A minibinder against SepF, variant by variant

The starting design was a helical minibinder of 70 residues, modelled against the cell division protein SepF from Frankiaceae. It sat with its second helix against a helical face of the target and its third helix alongside the edge of a neighbouring strand.

Target sequence: MDATTPRKARARATVPTVAPTTYDDFRQPVDRLCDGIPMLVDFDHGGEQLERRFLDFAAGAVYALSGHIERIAPHAYLLVPSGVDLPPEDVHHLRERHLARRHSPAPGISVRRF

Starting design: MSERLRRALDELARLLEPYPNYRPLFERFRRKVESDPDPKKALLNLISTAAAYLEGKEEEILAIKRRVQQ

On the helical face, binder residues L25, R28, F29 and K32 gathered around target Y63, while binder Y22 and Y53 hydrogen-bonded to target D56. Along the strand, binder N45 lay against target H68, and binder T49 and A52 against target I69. Binder E55 and E58 formed salt bridges with target R71. All structures and outcomes here were computed rather than measured, with each change judged by how a model rated the predicted interface. Every change was made in the binder.

The first variant, K32A, ranked far lower than the starting design. From the second helix, the lysine had lain against target Y63 and hydrogen-bonded to that residue's backbone and to target S66. With alanine, the model could not place the binder with confidence. Lysine offers both a hydrocarbon stem to cover a ring and a polar tip to reach beyond it, and alanine probably supplied too little of that reach.

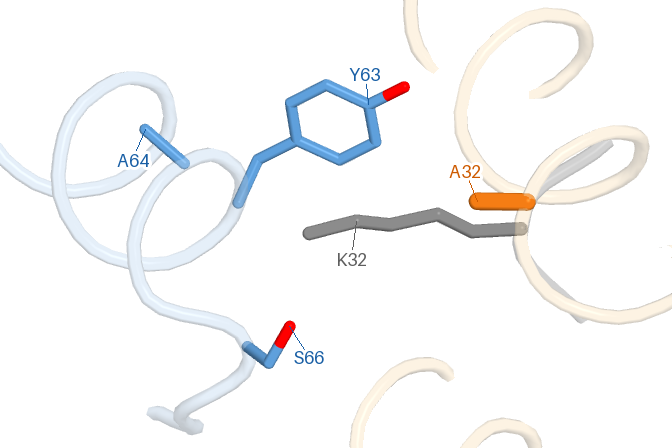
K32A near target Y63, A64 and S66, with the old side chain in gray, the new one in orange and the target's residues in blue. Each close-up shows one of several predicted models, with close polar atoms joined by dashes; some don't hold up in repeat predictions, and the text doesn't count them.

The pair L25I and F29L was predicted to be severely damaging. Binder L25 had rested against target A59 and Y63, and binder F29 against Y63, but the variant had no reliable docking arrangement. Both replacements were hydrophobic, which suggests that shape mattered: isoleucine branches closer to the backbone, and leucine lacks a flat ring. Their separate effects could not be told apart.

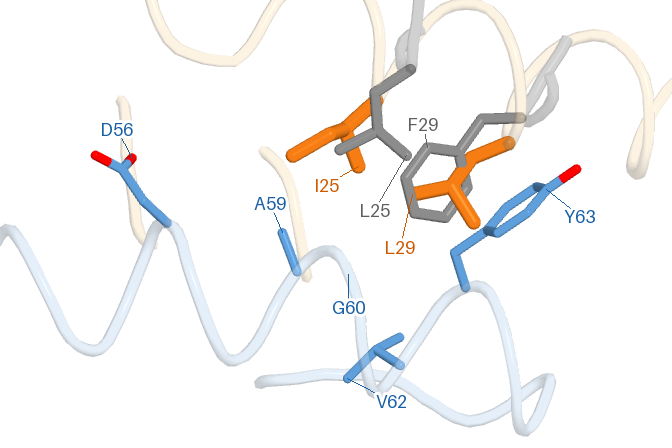
L25I and F29L with target D56, A59, G60, V62 and Y63.

With A52G and E55R together, predicted affinity was much lower. Binder A52 had nestled against target I69 and Y77, and E55, in a binder loop, had paired with target R71. No dependable complex emerged. Glycine removed a methyl group and tends to loosen helices, while arginine brought a positive charge to a position facing another, so either change could have been responsible.

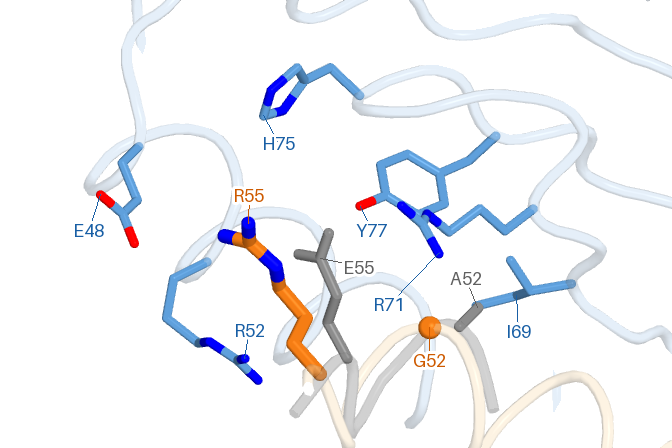
A52G and E55R laid onto the earlier design's pose, with target residues including R52, I69, R71 and Y77.

R28A ranked higher than the starting design and became the running best. The arginine in the second helix had leaned on target Y63, and alanine still touched that residue. Elsewhere, binder A52 gained contact with target R71. A long, charged side chain was apparently unnecessary here, and alanine's preference for helices may have helped, although the contacts alone did not settle the reason. R28A was carried forward.

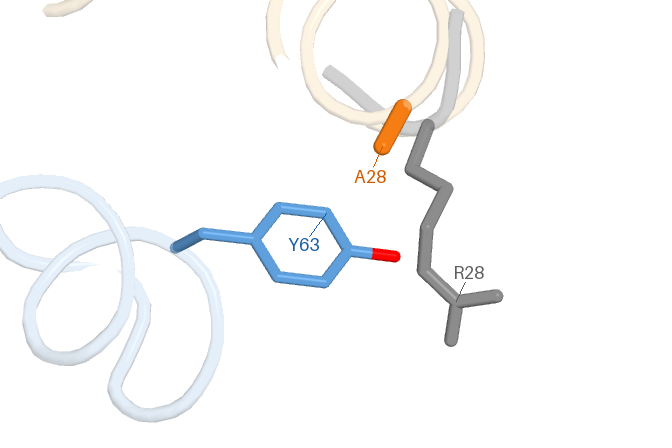
R28A beside target Y63.

E58D was strongly disfavored by the calculation relative to the running best. The glutamate in the fourth helix had formed a salt bridge with target R71, whereas aspartate held no consistent contact. The binder shifted, and its A52 and E55 also lost touch with target R71. Aspartate has the same charge but is one methylene group shorter, so the likely problem was reach.

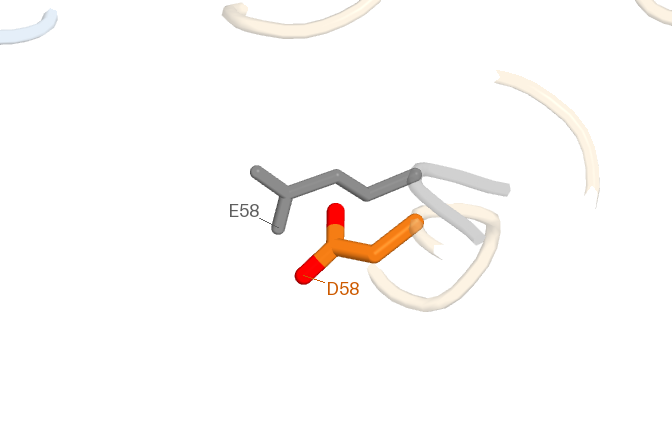
E58D, with the old binder laid onto the new pose and no target residue close enough to be drawn.

A variant combining T49Y and Y53F ranked far lower. Binder T49 had sat against target I69 and hydrogen-bonded to its backbone, while binder Y53 had touched target L55 and D56 and hydrogen-bonded to the latter. The variant's placement was uncertain. A large ring at position 49 may have crowded the strand edge, and phenylalanine at 53 had no hydroxyl to offer the aspartate, but neither change was tested alone.

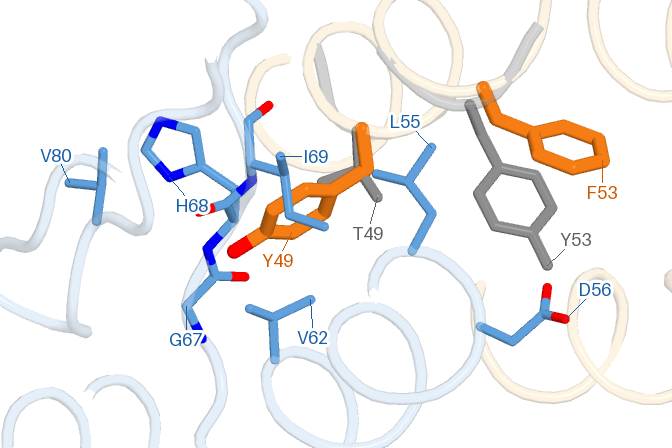
T49Y and Y53F laid onto the earlier design's pose, with target residues including L55, D56, H68 and I69.

For E58Q, predicted affinity was far lower than for the running best. Glutamine kept the length of the glutamate that had paired with target R71 but gave up its charge, and the model found no convincing way to seat the binder. Read alongside E58D, this suggested that the position needed both length and negative charge in this design.

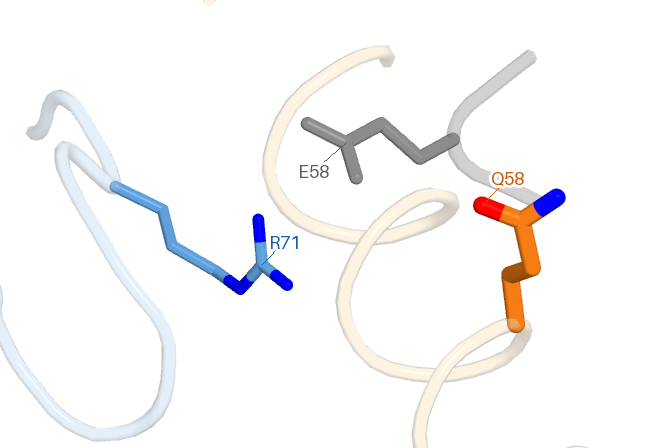
E58Q laid onto the earlier design's pose, beside target R71.

The calculation strongly disfavored K32M combined with E55Y. No trustworthy structure of the complex remained to inspect. Methionine could in principle cover target Y63 as the lysine had, but it could not donate the hydrogen bonds to that residue's backbone and to target S66. Likewise, tyrosine could lie against target R71 but could not replace the glutamate's salt bridge. Either loss may have contributed.

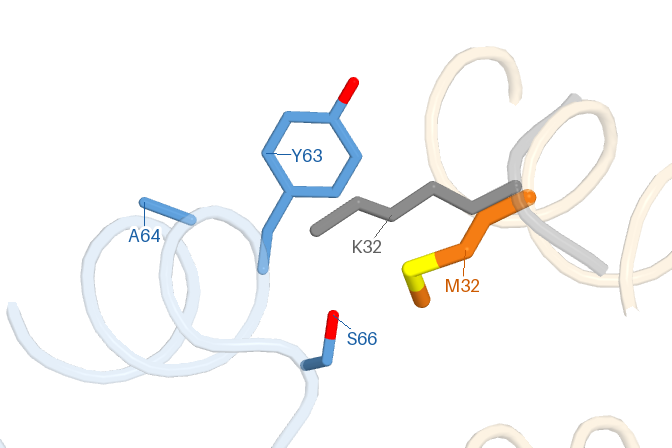
K32M with target Y63, A64 and S66.

S48Y was predicted to be highly damaging. This serine in the third helix had only grazed target H68, I69 and E70, and with tyrosine the binder had no well-defined position on the target. Light contact does not always mean spare room, and the ring may simply have been too large for the space between helix and strand.

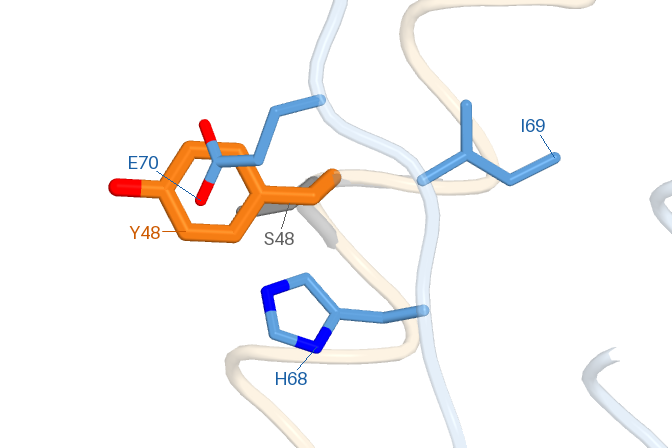
S48Y laid onto the earlier design's pose, with target H68, I69 and E70.

Together, T49I and K65R ranked far lower than the running best. Binder T49 had hydrogen-bonded to the backbone of target I69, whereas binder K65, in the fourth helix, had no regular partner on the target. The variant could not be docked reliably. Isoleucine keeps threonine's branching but lacks its hydroxyl, making position 49 the more plausible cause, though an effect of K65R could not be excluded.

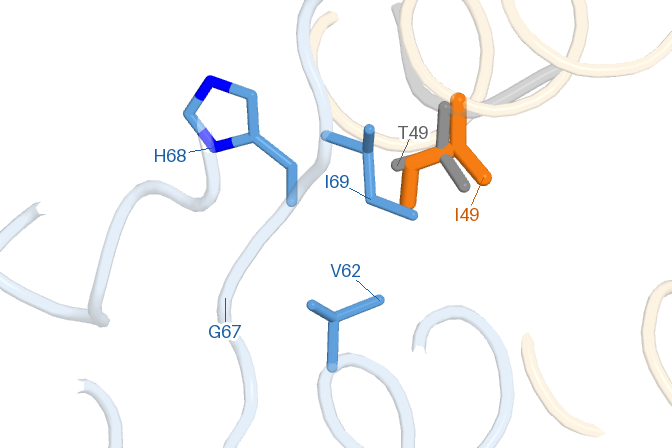
T49I laid onto the earlier design's pose, with target V62, G67, H68 and I69.

N45G gave a much lower predicted affinity. The asparagine had rested against target H68 and, in the running best, hydrogen-bonded to it. With glycine, the model was unsure where the binder belonged. Removing the side chain presumably gave up that polar contact and may also have made the third helix less stable.

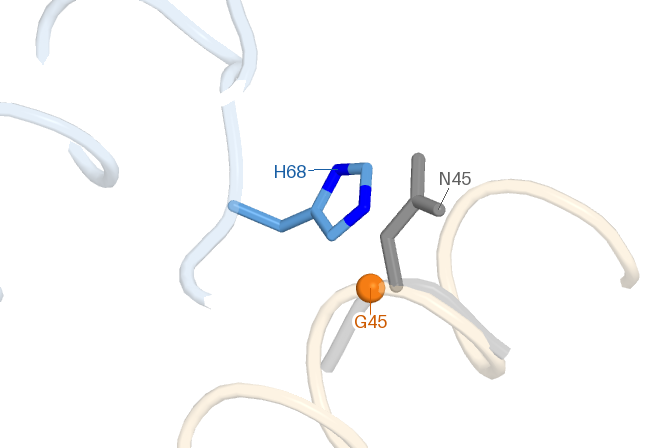
N45G laid onto the earlier design's pose, beside target H68.

The pair F29H and T49N ranked far higher and became the running best, with R28A retained. Binder H29 stayed against target Y63 but lacked the contact with target V62 that phenylalanine had made. Binder N49 still hydrogen-bonded to the backbone of target I69, although the bond between the two main chains disappeared, and its side chain now lay against target H68 in place of I69.

The differences spread beyond those positions. Binder Y19 met target R52, binder N21 hydrogen-bonded to target D56, and binder Y22 settled against target A59. Meanwhile, binder A28 left target Y63, and binder K32 lost its hydrogen bonds to the target. An amide is a natural partner for an exposed strand edge, and the pair may have let the binder engage more of the target helix, but neither change could be credited alone. Both were carried forward.

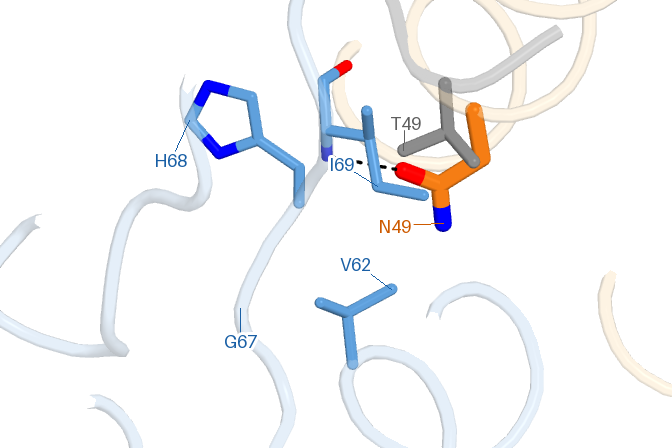
T49N with target V62, G67, H68 and I69.

K32F with the reversal N49T was strongly disfavored against this running best. Phenylalanine only brushed target Y63, where lysine had lain firmly. Threonine recovered its earlier contacts with target I69, while binder A52 left I69 and made a backbone hydrogen bond to target R71, and binder Y53 reached target A59. Those gains evidently did not compensate. The result was consistent with a preference for asparagine at 49, but poorer coverage of target Y63 could also explain it.

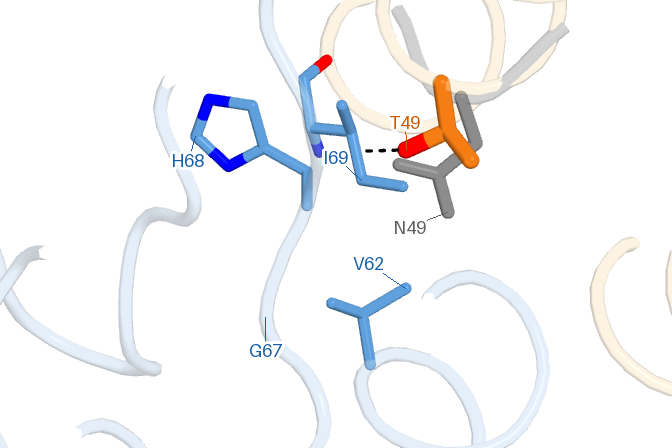
N49T with target V62, G67, H68 and I69.

Predicted affinity was far lower with L54V and E55A. In this binder loop, L54 had hydrogen-bonded through its backbone to target R71, and E55 had supplied a salt bridge. Neither replacement kept a lasting contact. Binder Y19, N21 and Y22 also lost their respective contacts with target R52, D56 and A59, while some older ones returned, including binder A28 against target Y63. Losing the charge, or constraining the loop with a branched valine, may have released the target arginine.

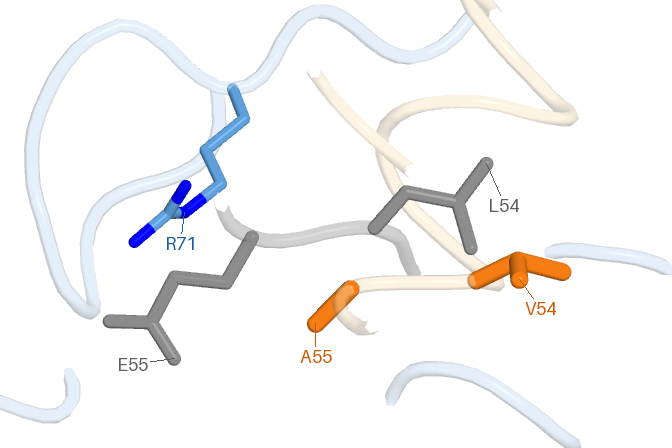
L54V and E55A beside target R71.

A variant carrying N21H and Y53M was predicted to be severely damaging. Both original residues had hydrogen-bonded to target D56, and the tyrosine also to the backbone of target L55 and D56. Histidine made no consistent contact, and methionine offered only nonpolar contact with target L55 and A59. Binder Y19 and Y22 lost touch with target R52 and A59, although binder A28 and K32 regained their earlier contacts. Taking polar partners away from target D56 was a likely cost.

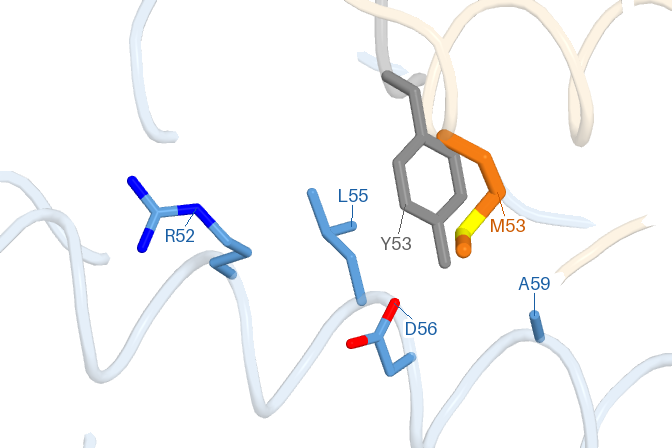
Y53M with target R52, L55, D56 and A59.

L16V ranked lower than the running best. Neither leucine nor valine at this position in the first helix made steady contact with the target, so direct contacts did not explain the result. Even so, binder Y19, N21 and Y22 lost their contacts with target R52, D56 and A59, while binder A28 and K32 regained contacts at target Y63 and binder Y53 lay against target D56. The smaller side chain may have altered the binder's internal packing and moved the nearby loop.

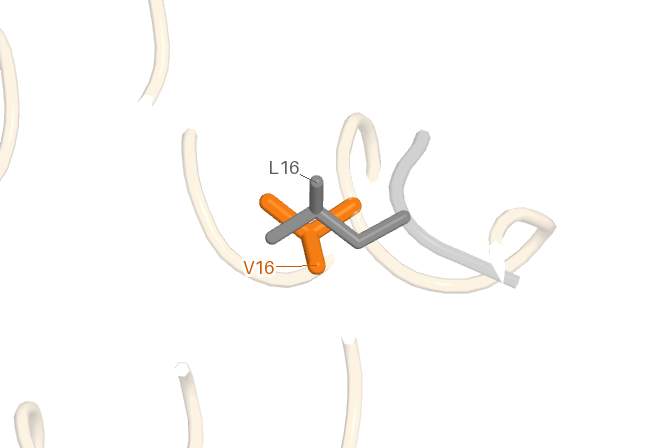
L16V, with the old binder laid onto the new pose and no target residue near enough to be drawn.

The combination of L25M and N49I was heavily disfavored by the calculation. Binder L25 had fitted against target A59 and Y63, and binder N49 had touched target H68 while hydrogen-bonding to the backbone of I69. The model gave no credible arrangement for the variant. Isoleucine's side chain could not make that hydrogen bond, and flexible methionine may have fitted less snugly than leucine, but their contributions remained unresolved.

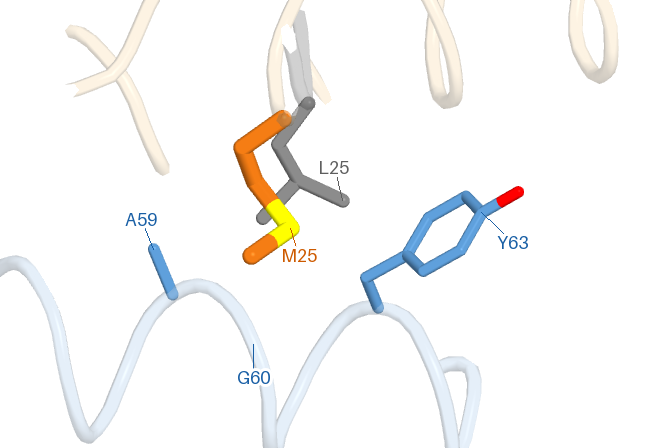
L25M laid onto the earlier design's pose, with target A59, G60 and Y63.

The best design overall carried R28A, F29H and T49N. It ranked far higher than the starting design, and its interface was predicted with confidence.

Final design: MSERLRRALDELARLLEPYPNYRPLFEAHRRKVESDPDPKKALLNLISNAAAYLEGKEEEILAIKRRVQQ

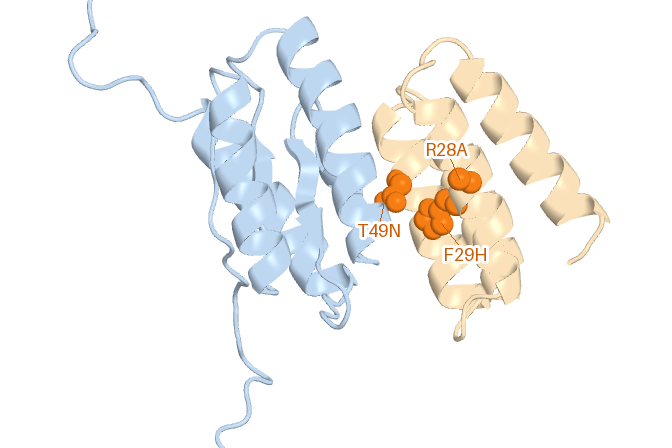
The whole final complex, with the target in pale blue, the binder in pale orange and the side chains changed by R28A, F29H and T49N as orange spheres.

Taken together, the predictions favored a binder that engaged both the target's helical face and its strand edge. Around target Y63, they favored leucine at binder position 25, histidine at 29 and lysine at 32, with alanine preferred to arginine at 28. Near target R52, D56 and A59, the best design used binder Y19 and Y22 for close contact and N21 and Y53 for hydrogen bonds, perhaps supported from within by L16. Along the strand, the favored binder had asparagines at 45 and 49 and small side chains at 48 and 52, with the benefit of N49 seen only together with H29. Facing target R71, the predictions favored keeping binder L54 and the glutamates at 55 and 58, although E58 was tested only in an earlier design and was not among the final contacts.

The clearest things to avoid, each tested alone, were alanine at binder position 32, glycine at 45, a bulky ring at 48, a shorter or neutral side chain at 58 and, less severely, valine at 16. Paired changes also argued, with less certainty, against hydrophobic side chains at 49, removing the tyrosine hydroxyl at 53 and giving up the negative charge at 55.